The target is a bacterial anti-sigma factor antagonist, or possibly one domain of it. Its site combines helical surface with neighbouring loops and mixes charged and hydrophobic side chains. The binder is an antibody Fv. All structures and binding effects here come from computation, not measurement.

Target sequence: MSKFKIIQISQQNDVAILTLQERRIYMNKSEQLREELTHFLHRGDKKIVVDLSKVNVMNSAGLGALIALQNEVDKRKGQLIIAGLQPLMQEIFDRMRLEQLFKIEKDVPAALRALQA

Starting Fv: VH: QVQLVQSGAEVKKPGASVKVSCKASGYTFTNSRMHWVRQAPGQGLEWMGETSIFSGETTYNEKFKGKATMTRDTSTSTAYMELSSLRSEDTAVYYCTILGYSAGFRGYWGQGTLVTVSS VL: DIVMTQTPLSLSVTPGQPASISCRSSQSLLNEFGFNLLEWYLQKPGQSPKLLIYKASKRASGVPDRFSGSGSGTGFTLKISRVEAEDVGVYYCFQQLQLPATFGGGTKLEIK

The predicted pose of the binder on its target:
Amino acid sequence: MSKFKIIQISQQNDVAILTLQERRIYMNKSEQLREELTHFLHRGDKKIVVDLSKVNVMNSAGLGALIALQNEVDKRKGQLIIAGLQPLMQEIFDRMRLEQLFKIEKDVPAALRALQA
Amino acid sequence: QVQLVQSGAEVKKPGASVKVSCKASGYTFTNSRMHWVRQAPGQGLEWMGETSIFSGETTYNEKFKGKATMTRDTSTSTAYMELSSLRSEDTAVYYCTILGYSAGFRGYWGQGTLVTVSS
Amino acid sequence: DIVMTQTPLSLSVTPGQPASISCRSSQSLLNEFGFNLLEWYLQKPGQSPKLLIYKASKRASGVPDRFSGSGSGTGFTLKISRVEAEDVGVYYCFQQLQLPATFGGGTKLEIK
Repeated sequence: MSKFKIIQISQQNDVAILTLQERRIYMNKSEQLREELTHFLHRGDKKIVVDLSKVNVMNSAGLGALIALQNEVDKRKGQLIIAGLQPLMQEIFDRMRLEQLFKIEKDVPAALRALQA
Repeated sequence: QVQLVQSGAEVKKPGASVKVSCKASGYTFTNSRMHWVRQAPGQGLEWMGETSIFSGETTYNEKFKGKATMTRDTSTSTAYMELSSLRSEDTAVYYCTILGYSAGFRGYWGQGTLVTVSS
Repeated sequence: DIVMTQTPLSLSVTPGQPASISCRSSQSLLNEFGFNLLEWYLQKPGQSPKLLIYKASKRASGVPDRFSGSGSGTGFTLKISRVEAEDVGVYYCFQQLQLPATFGGGTKLEIK
């Protein structure tokens, strides 16, 4: 019934903040994440922060959903920043060298400051 | 207003060591990788290695293993590269850089540090 | 190691004319997510290198639209639709999909 179960959307000025509510993103939740992000993209937002501060771990399908989001934001010449990586997620991002694909900031306030530039 | 500010030029004799610093500001240092790139006089760009600021782990170009030691200090947002047993062929400009999408910004480079090794 | 081969080694171009620079990699630069992780840098005389193009075809912030990148897999091209005096310098392609990260040998652009 709700369009968004995994994602909570908030707004600050022209920046959409997507807070992922699930501690673990596996299997069915990875598929649901992709569906919710696809729906979110219909809004046309060009400045996006993905807040991962509640996410402990994510499988490759979940990471793939975030990468697909980055690709669509690039197509509309927007900006996407990943914020709030927990220690295990930091290790996953570092080992997979995902900083090559994503802008990453410590937390949402830092991400918002980076988008002001 | 991402900035990478490197230490000044150095003149060294063969056999000495040098430690080049690279102070970062304007972004979240700990979620990035710092790369080091060398450019010998009249030559192209050569990747030397990288340090994960998160873990402190370094991956070296095999050519520079045993020559270069790359470290970082998260409390001062500073990366370091030390070159040991200097030889005249180590004369070059050394750059620190945030290659790619690292740290939320693209392609920021330090101003370069000239290291001159002369007998 | 991935070898990056640039052609030509140098170009001499009349202002207002187009320029084209090629880069070939010894292995595909397409990552597991379908992105071509190829970058182009320009080093103007006396300056640090600056990013022009990332993901093979995306212009970096502040880069004029006369610069365009194309290609996939192992073959990539940087084009300048109308060369200006400020475009003088050495152009490098670059990959870090596989370590050691590697630059091409460079292409020097001069004004005729």

Binder residues carry H: (heavy) or L: (light), and target residues have no prefix. Numbering is sequential along each chain. The baseline is the best design so far, and each round mutates it.

In round 1, the H:R33Q/H:F54S/H:G104W/L:F33V variant is predicted to lose much of its affinity. In the baseline, H:R33 (CDR-H1) forms salt bridges with D94 and E99, H:F54 (CDR-H2) lies against Q90, E91 and D94, H:G104 (CDR-H3) grazes K103 and I104, and L:F33 (CDR-L1) covers I67 and L101. The variant has no reliable pose, and no single mutation can be blamed.

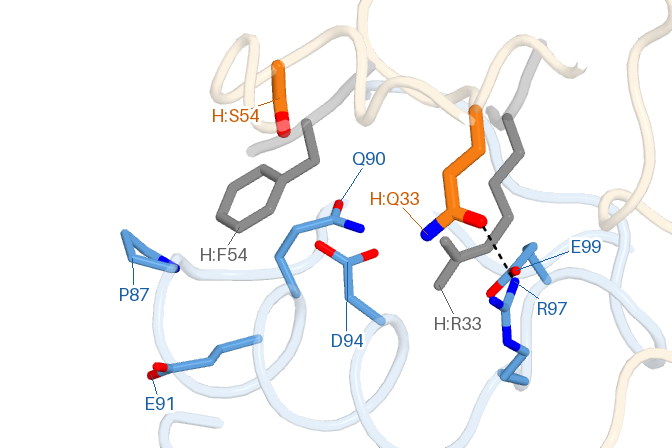
H:R33Q and H:F54S near P87, Q90, E91, D94, R97 and E99, with old side chains gray, new ones orange and target residues blue. Dashes in these pictures mark polar contacts in a single prediction; the discussion ignores those that don't recur across predictions.

Were the binder to take on H:R33E in round 2, the predicted result would be a large loss of binding. Again, no dependable pose emerges. Glutamate would face the acidic D94 and E99, probably turning attraction into repulsion despite the nearby R97.

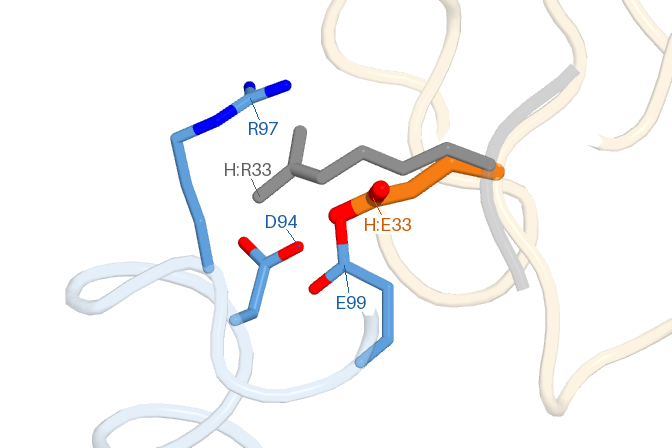
H:R33E, overlaid on the baseline pose, with D94, R97 and E99.

Given H:T28Y in round 3, the model expects improved binding. In CDR-H1, threonine hydrogen-bonds to E105 and touches K106. Tyrosine keeps the K106 contact and bonds to Q90 instead, so its longer reach may help. It joins the baseline.

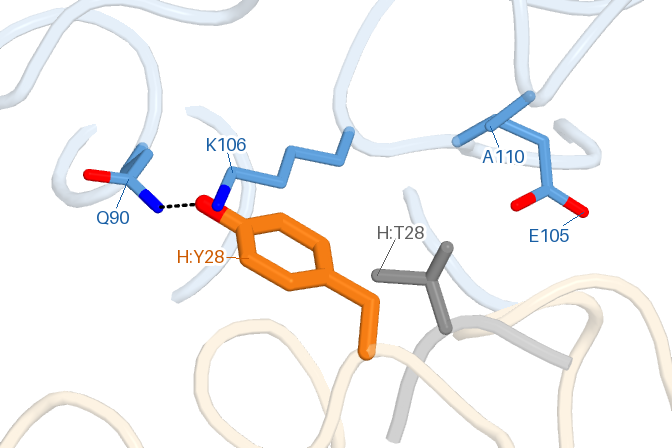
H:T28Y with Q90, E105, K106 and A110.

In round 4's H:S32Y variant, predicted recognition about equals the baseline's. This CDR-H1 serine makes no lasting contact, whereas tyrosine meets E99 and I104 and hydrogen-bonds to the I104 backbone. However, H:R33 loses its packing on E99, and H:Y101 on L101, which may cancel the benefit. Serine stays.

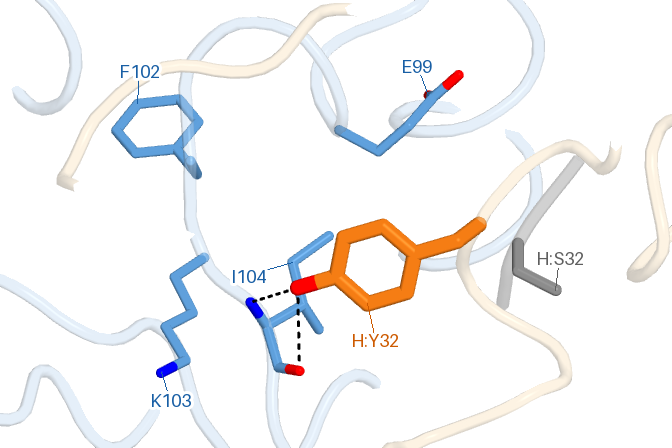
H:S32Y with E99, F102, K103 and I104.

Round 5's H:R33W/H:L99I/H:R106F/L:F35L variant loses affinity heavily in the model and cannot be placed with confidence. In the baseline's CDR-H3, H:L99 has no stable contact and H:R106 only brushes Q100, while L:F35 (CDR-L1) rests on Q70, N71 and L101. Losing the H:R33 salt bridges is a plausible cause, but is not isolated.

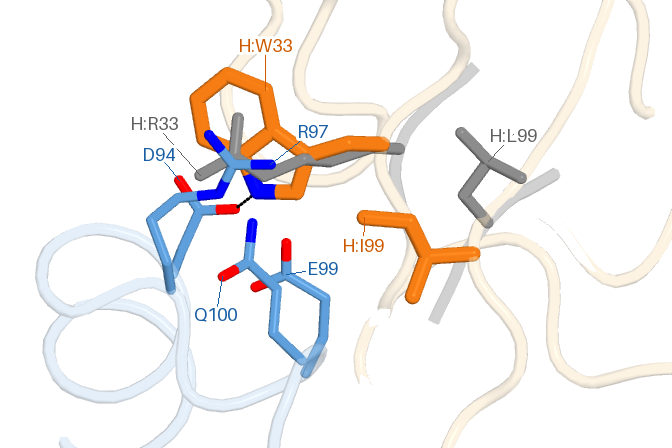
H:R33W and H:L99I with D94, R97, E99 and Q100.

In round 6, the H:Y101R variant is expected to keep roughly the baseline's affinity. The CDR-H3 tyrosine lies along Q100, L101, F102 and K103, while arginine only skims E99 and Q100. The ring therefore seems to contribute little overall. The mutation is not kept.

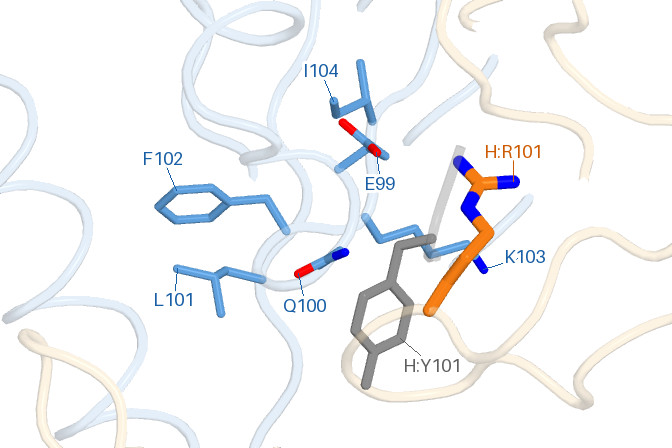
H:Y101R beside target residues E99 to I104.

With H:R33Y in round 7, the predicted result is a loss of binding. Tyrosine still hydrogen-bonds to D94 and contacts R97 and E99, but cannot form salt bridges. Every replacement tried here removes the positive charge and fares worse, suggesting that the charge matters.

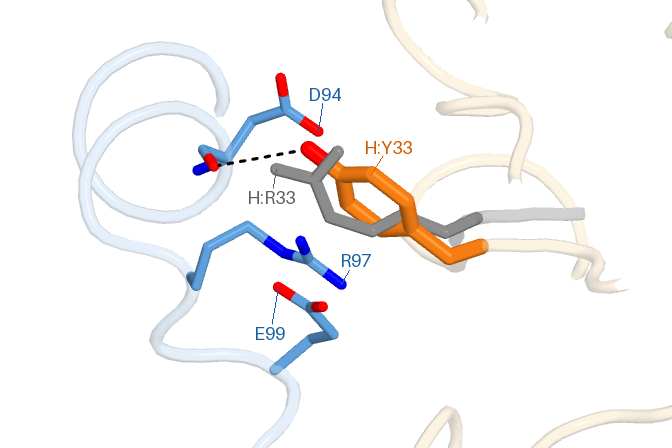
H:R33Y with D94, R97 and E99.

Given H:A103V in round 8, the model expects essentially unaltered binding. Neither side chain at this CDR-H3 position engages the target steadily, so the extra bulk apparently goes unused. Alanine stays.

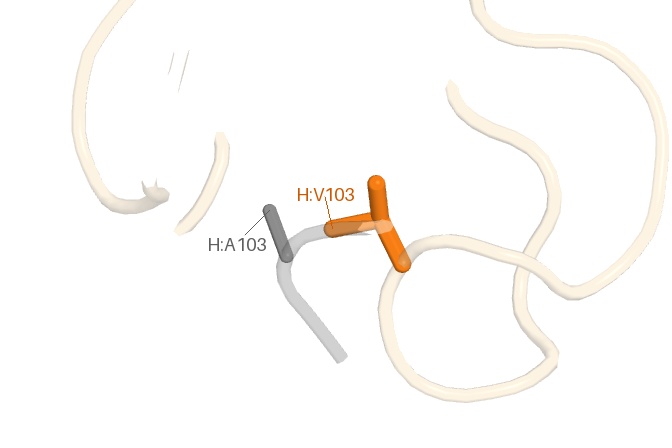
H:A103V, with the baseline overlaid on the variant's pose and no target residue close enough to draw.

In round 9's H:Y101P variant, predicted recognition improves over the baseline. Proline retains Q100 and L101 but gives up F102 and K103, while H:N31 picks up I104 and H:F105 picks up Q79. Since arginine made no difference here, the benefit may come from proline restricting the shape of CDR-H3. It is carried forward.

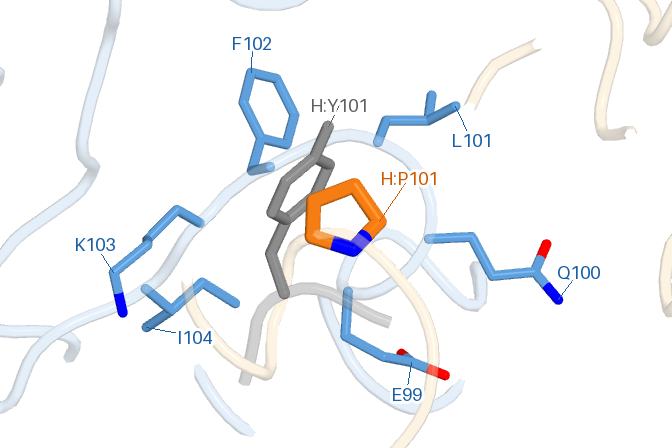
H:Y101P beside target residues E99 to I104.

Round 10's H:I53P variant keeps about the same computed affinity. In CDR-H2, proline reaches D94 where isoleucine has no regular partner. The new H:N31 and H:F105 contacts disappear, as does H:R33's packing on E99, perhaps offsetting this. The baseline stands.

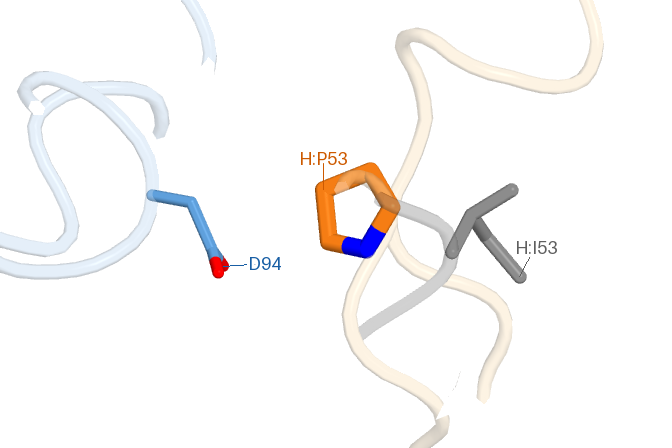
H:I53P with D94.

In round 11, the H:Y28F/H:S102N/H:G104F/L:L99F variant is predicted to lose affinity. Without its hydroxyl, H:F28 cannot bond to Q90, and it barely reaches I104 and E105. H:N102 (CDR-H3) bonds to the backbones of E99, F102 and I104, where serine bonded only to E99. H:F104 gains K103, and L:F99 (CDR-L3) sits more firmly on R97. These additions bring no net benefit, and the responsible mutation is unknown.

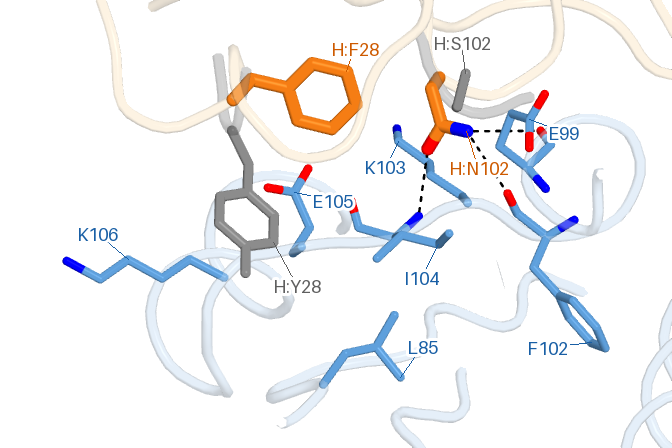
H:S102N and H:Y28F with L85, E99 and F102 to K106.

Were the binder to take on H:N31G/H:I53P/H:S102G/L:L30V in round 12, the modelled result would be better binding. H:G31 (CDR-H1) gives up I104, H:G102 drops the backbone bond to E99, and H:P53 meets D94. Position L:30 (CDR-L1) stays off the interface. The pose shifts, moving H:F54 from E91 and D94 toward L85, and bringing H:F105 onto L101 and F102. Pairing these rings with hydrophobic partners may explain the gain. H:I53P alone was neutral and the others are untested singly, so the credit belongs to the set, which enters the baseline.

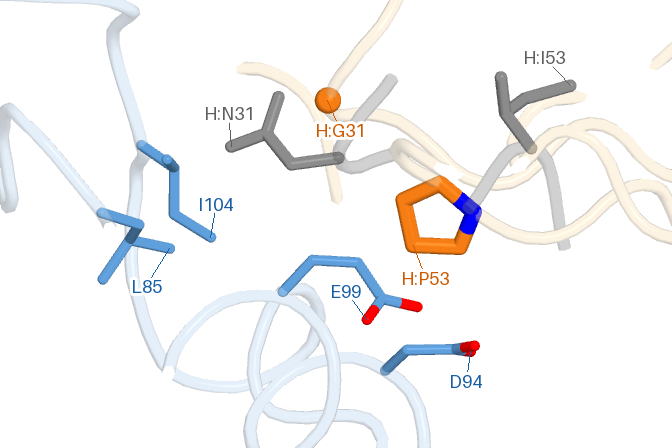
H:N31G and H:I53P with L85, D94, E99 and I104.

Given H:F54Y in round 13, the model expects greatly diminished binding. The ring leaves L85 for E91 and D94, keeping Q90, and the pose moves. H:Y28, H:R33 and H:P101 each lose some packing. The added hydroxyl may be poorly accommodated beside the nonpolar L85. Phenylalanine stays.

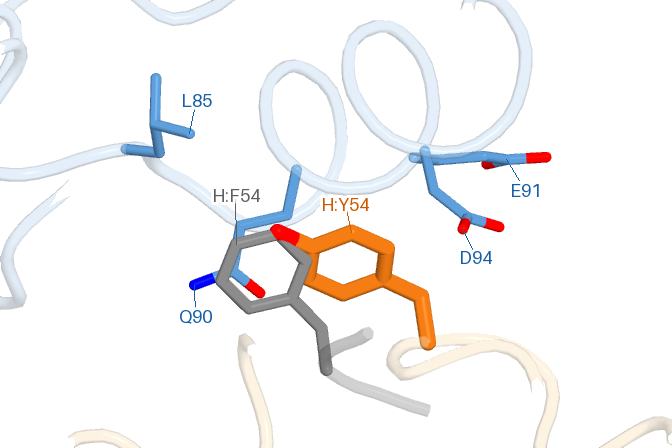
H:F54Y with L85, Q90, E91 and D94.

In round 14's H:S32Y variant, predicted recognition is poorer than in the baseline. Tyrosine again adds contacts with E99 and I104 that serine lacks, but H:F105 now loses L101 and F102. The earlier baseline lacked that packing, which may be why the same mutation was neutral then.

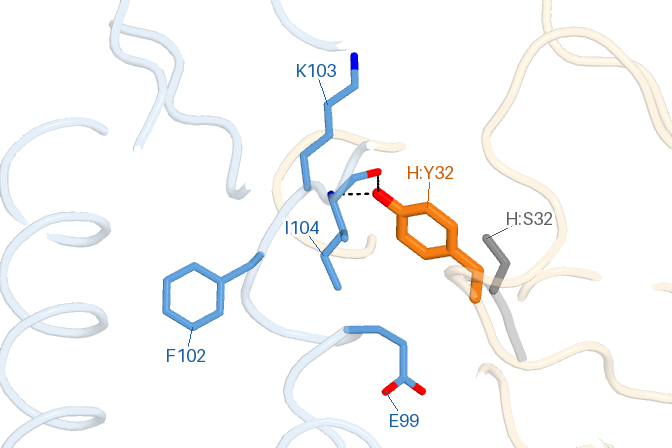
H:S32Y with E99, F102, K103 and I104.

Round 15's L:F33N variant loses affinity in the model. Phenylalanine covers I67, M96 and L98, whereas asparagine reaches only I67. As the pose changes, L:K55 gains a salt bridge with D74, but H:F105 leaves L101 and F102, and L:E32 leaves M96. A small polar side chain seems ill suited to this hydrophobic patch.

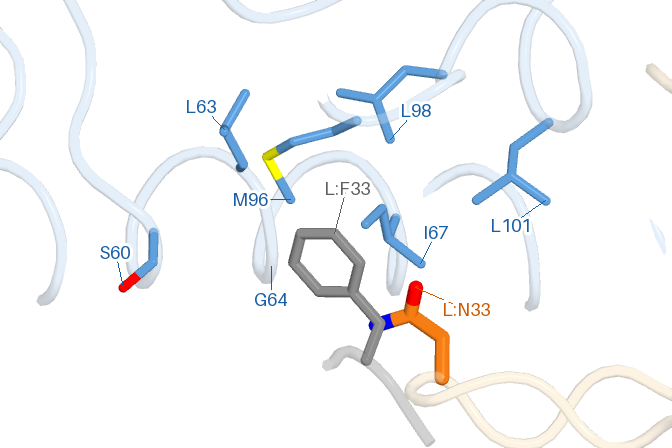
L:F33N with S60, L63, G64, I67, M96, L98 and L101.

The best design is that of round 12, carrying H:T28Y/H:N31G/H:I53P/H:Y101P/H:S102G/L:L30V. Its modelled interface is confident, and its predicted binding is far better than the starting Fv's.

Final Fv: VH: QVQLVQSGAEVKKPGASVKVSCKASGYYFTGSRMHWVRQAPGQGLEWMGETSPFSGETTYNEKFKGKATMTRDTSTSTAYMELSSLRSEDTAVYYCTILGPGAGFRGYWGQGTLVTVSS VL: DIVMTQTPLSLSVTPGQPASISCRSSQSLVNEFGFNLLEWYLQKPGQSPKLLIYKASKRASGVPDRFSGSGSGTGFTLKISRVEAEDVGVYYCFQQLQLPATFGGGTKLEIK

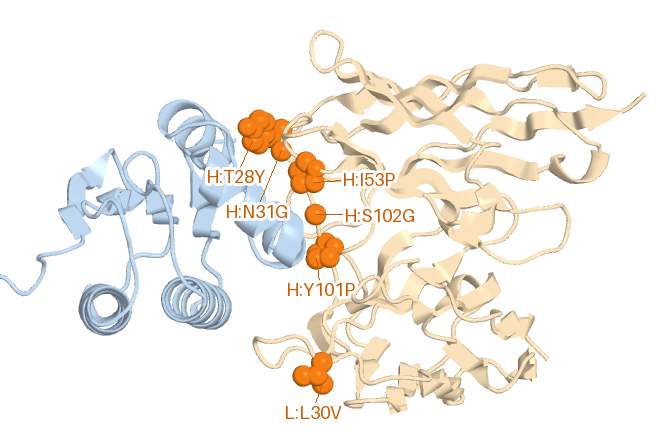
The final complex, with the target pale blue, the binder pale orange and mutated side chains as orange spheres.

Against this target, the predictions favor a charged centre flanked by aromatic packing. Arginine at H:33 pairs with D94 and E99. Around it, H:E50 pairs with R97, H:S52 bonds to D94 and L:Q96 bonds to R97, though these three are never varied. Phenylalanines suit the hydrophobic surfaces: H:54 on L85, H:105 on L101 and F102, L:33 on I67, M96 and L98, and L:35 on I67 and L101. The predictions also favor tyrosine at H:28, along I104 to K106, proline at H:101 and, as a set, glycines at H:31 and H:102, proline at H:53 and valine at L:30. They disfavor removing the H:33 charge, adding a hydroxyl at H:54, making L:33 small and polar, or adding bulk at H:32 that displaces existing packing.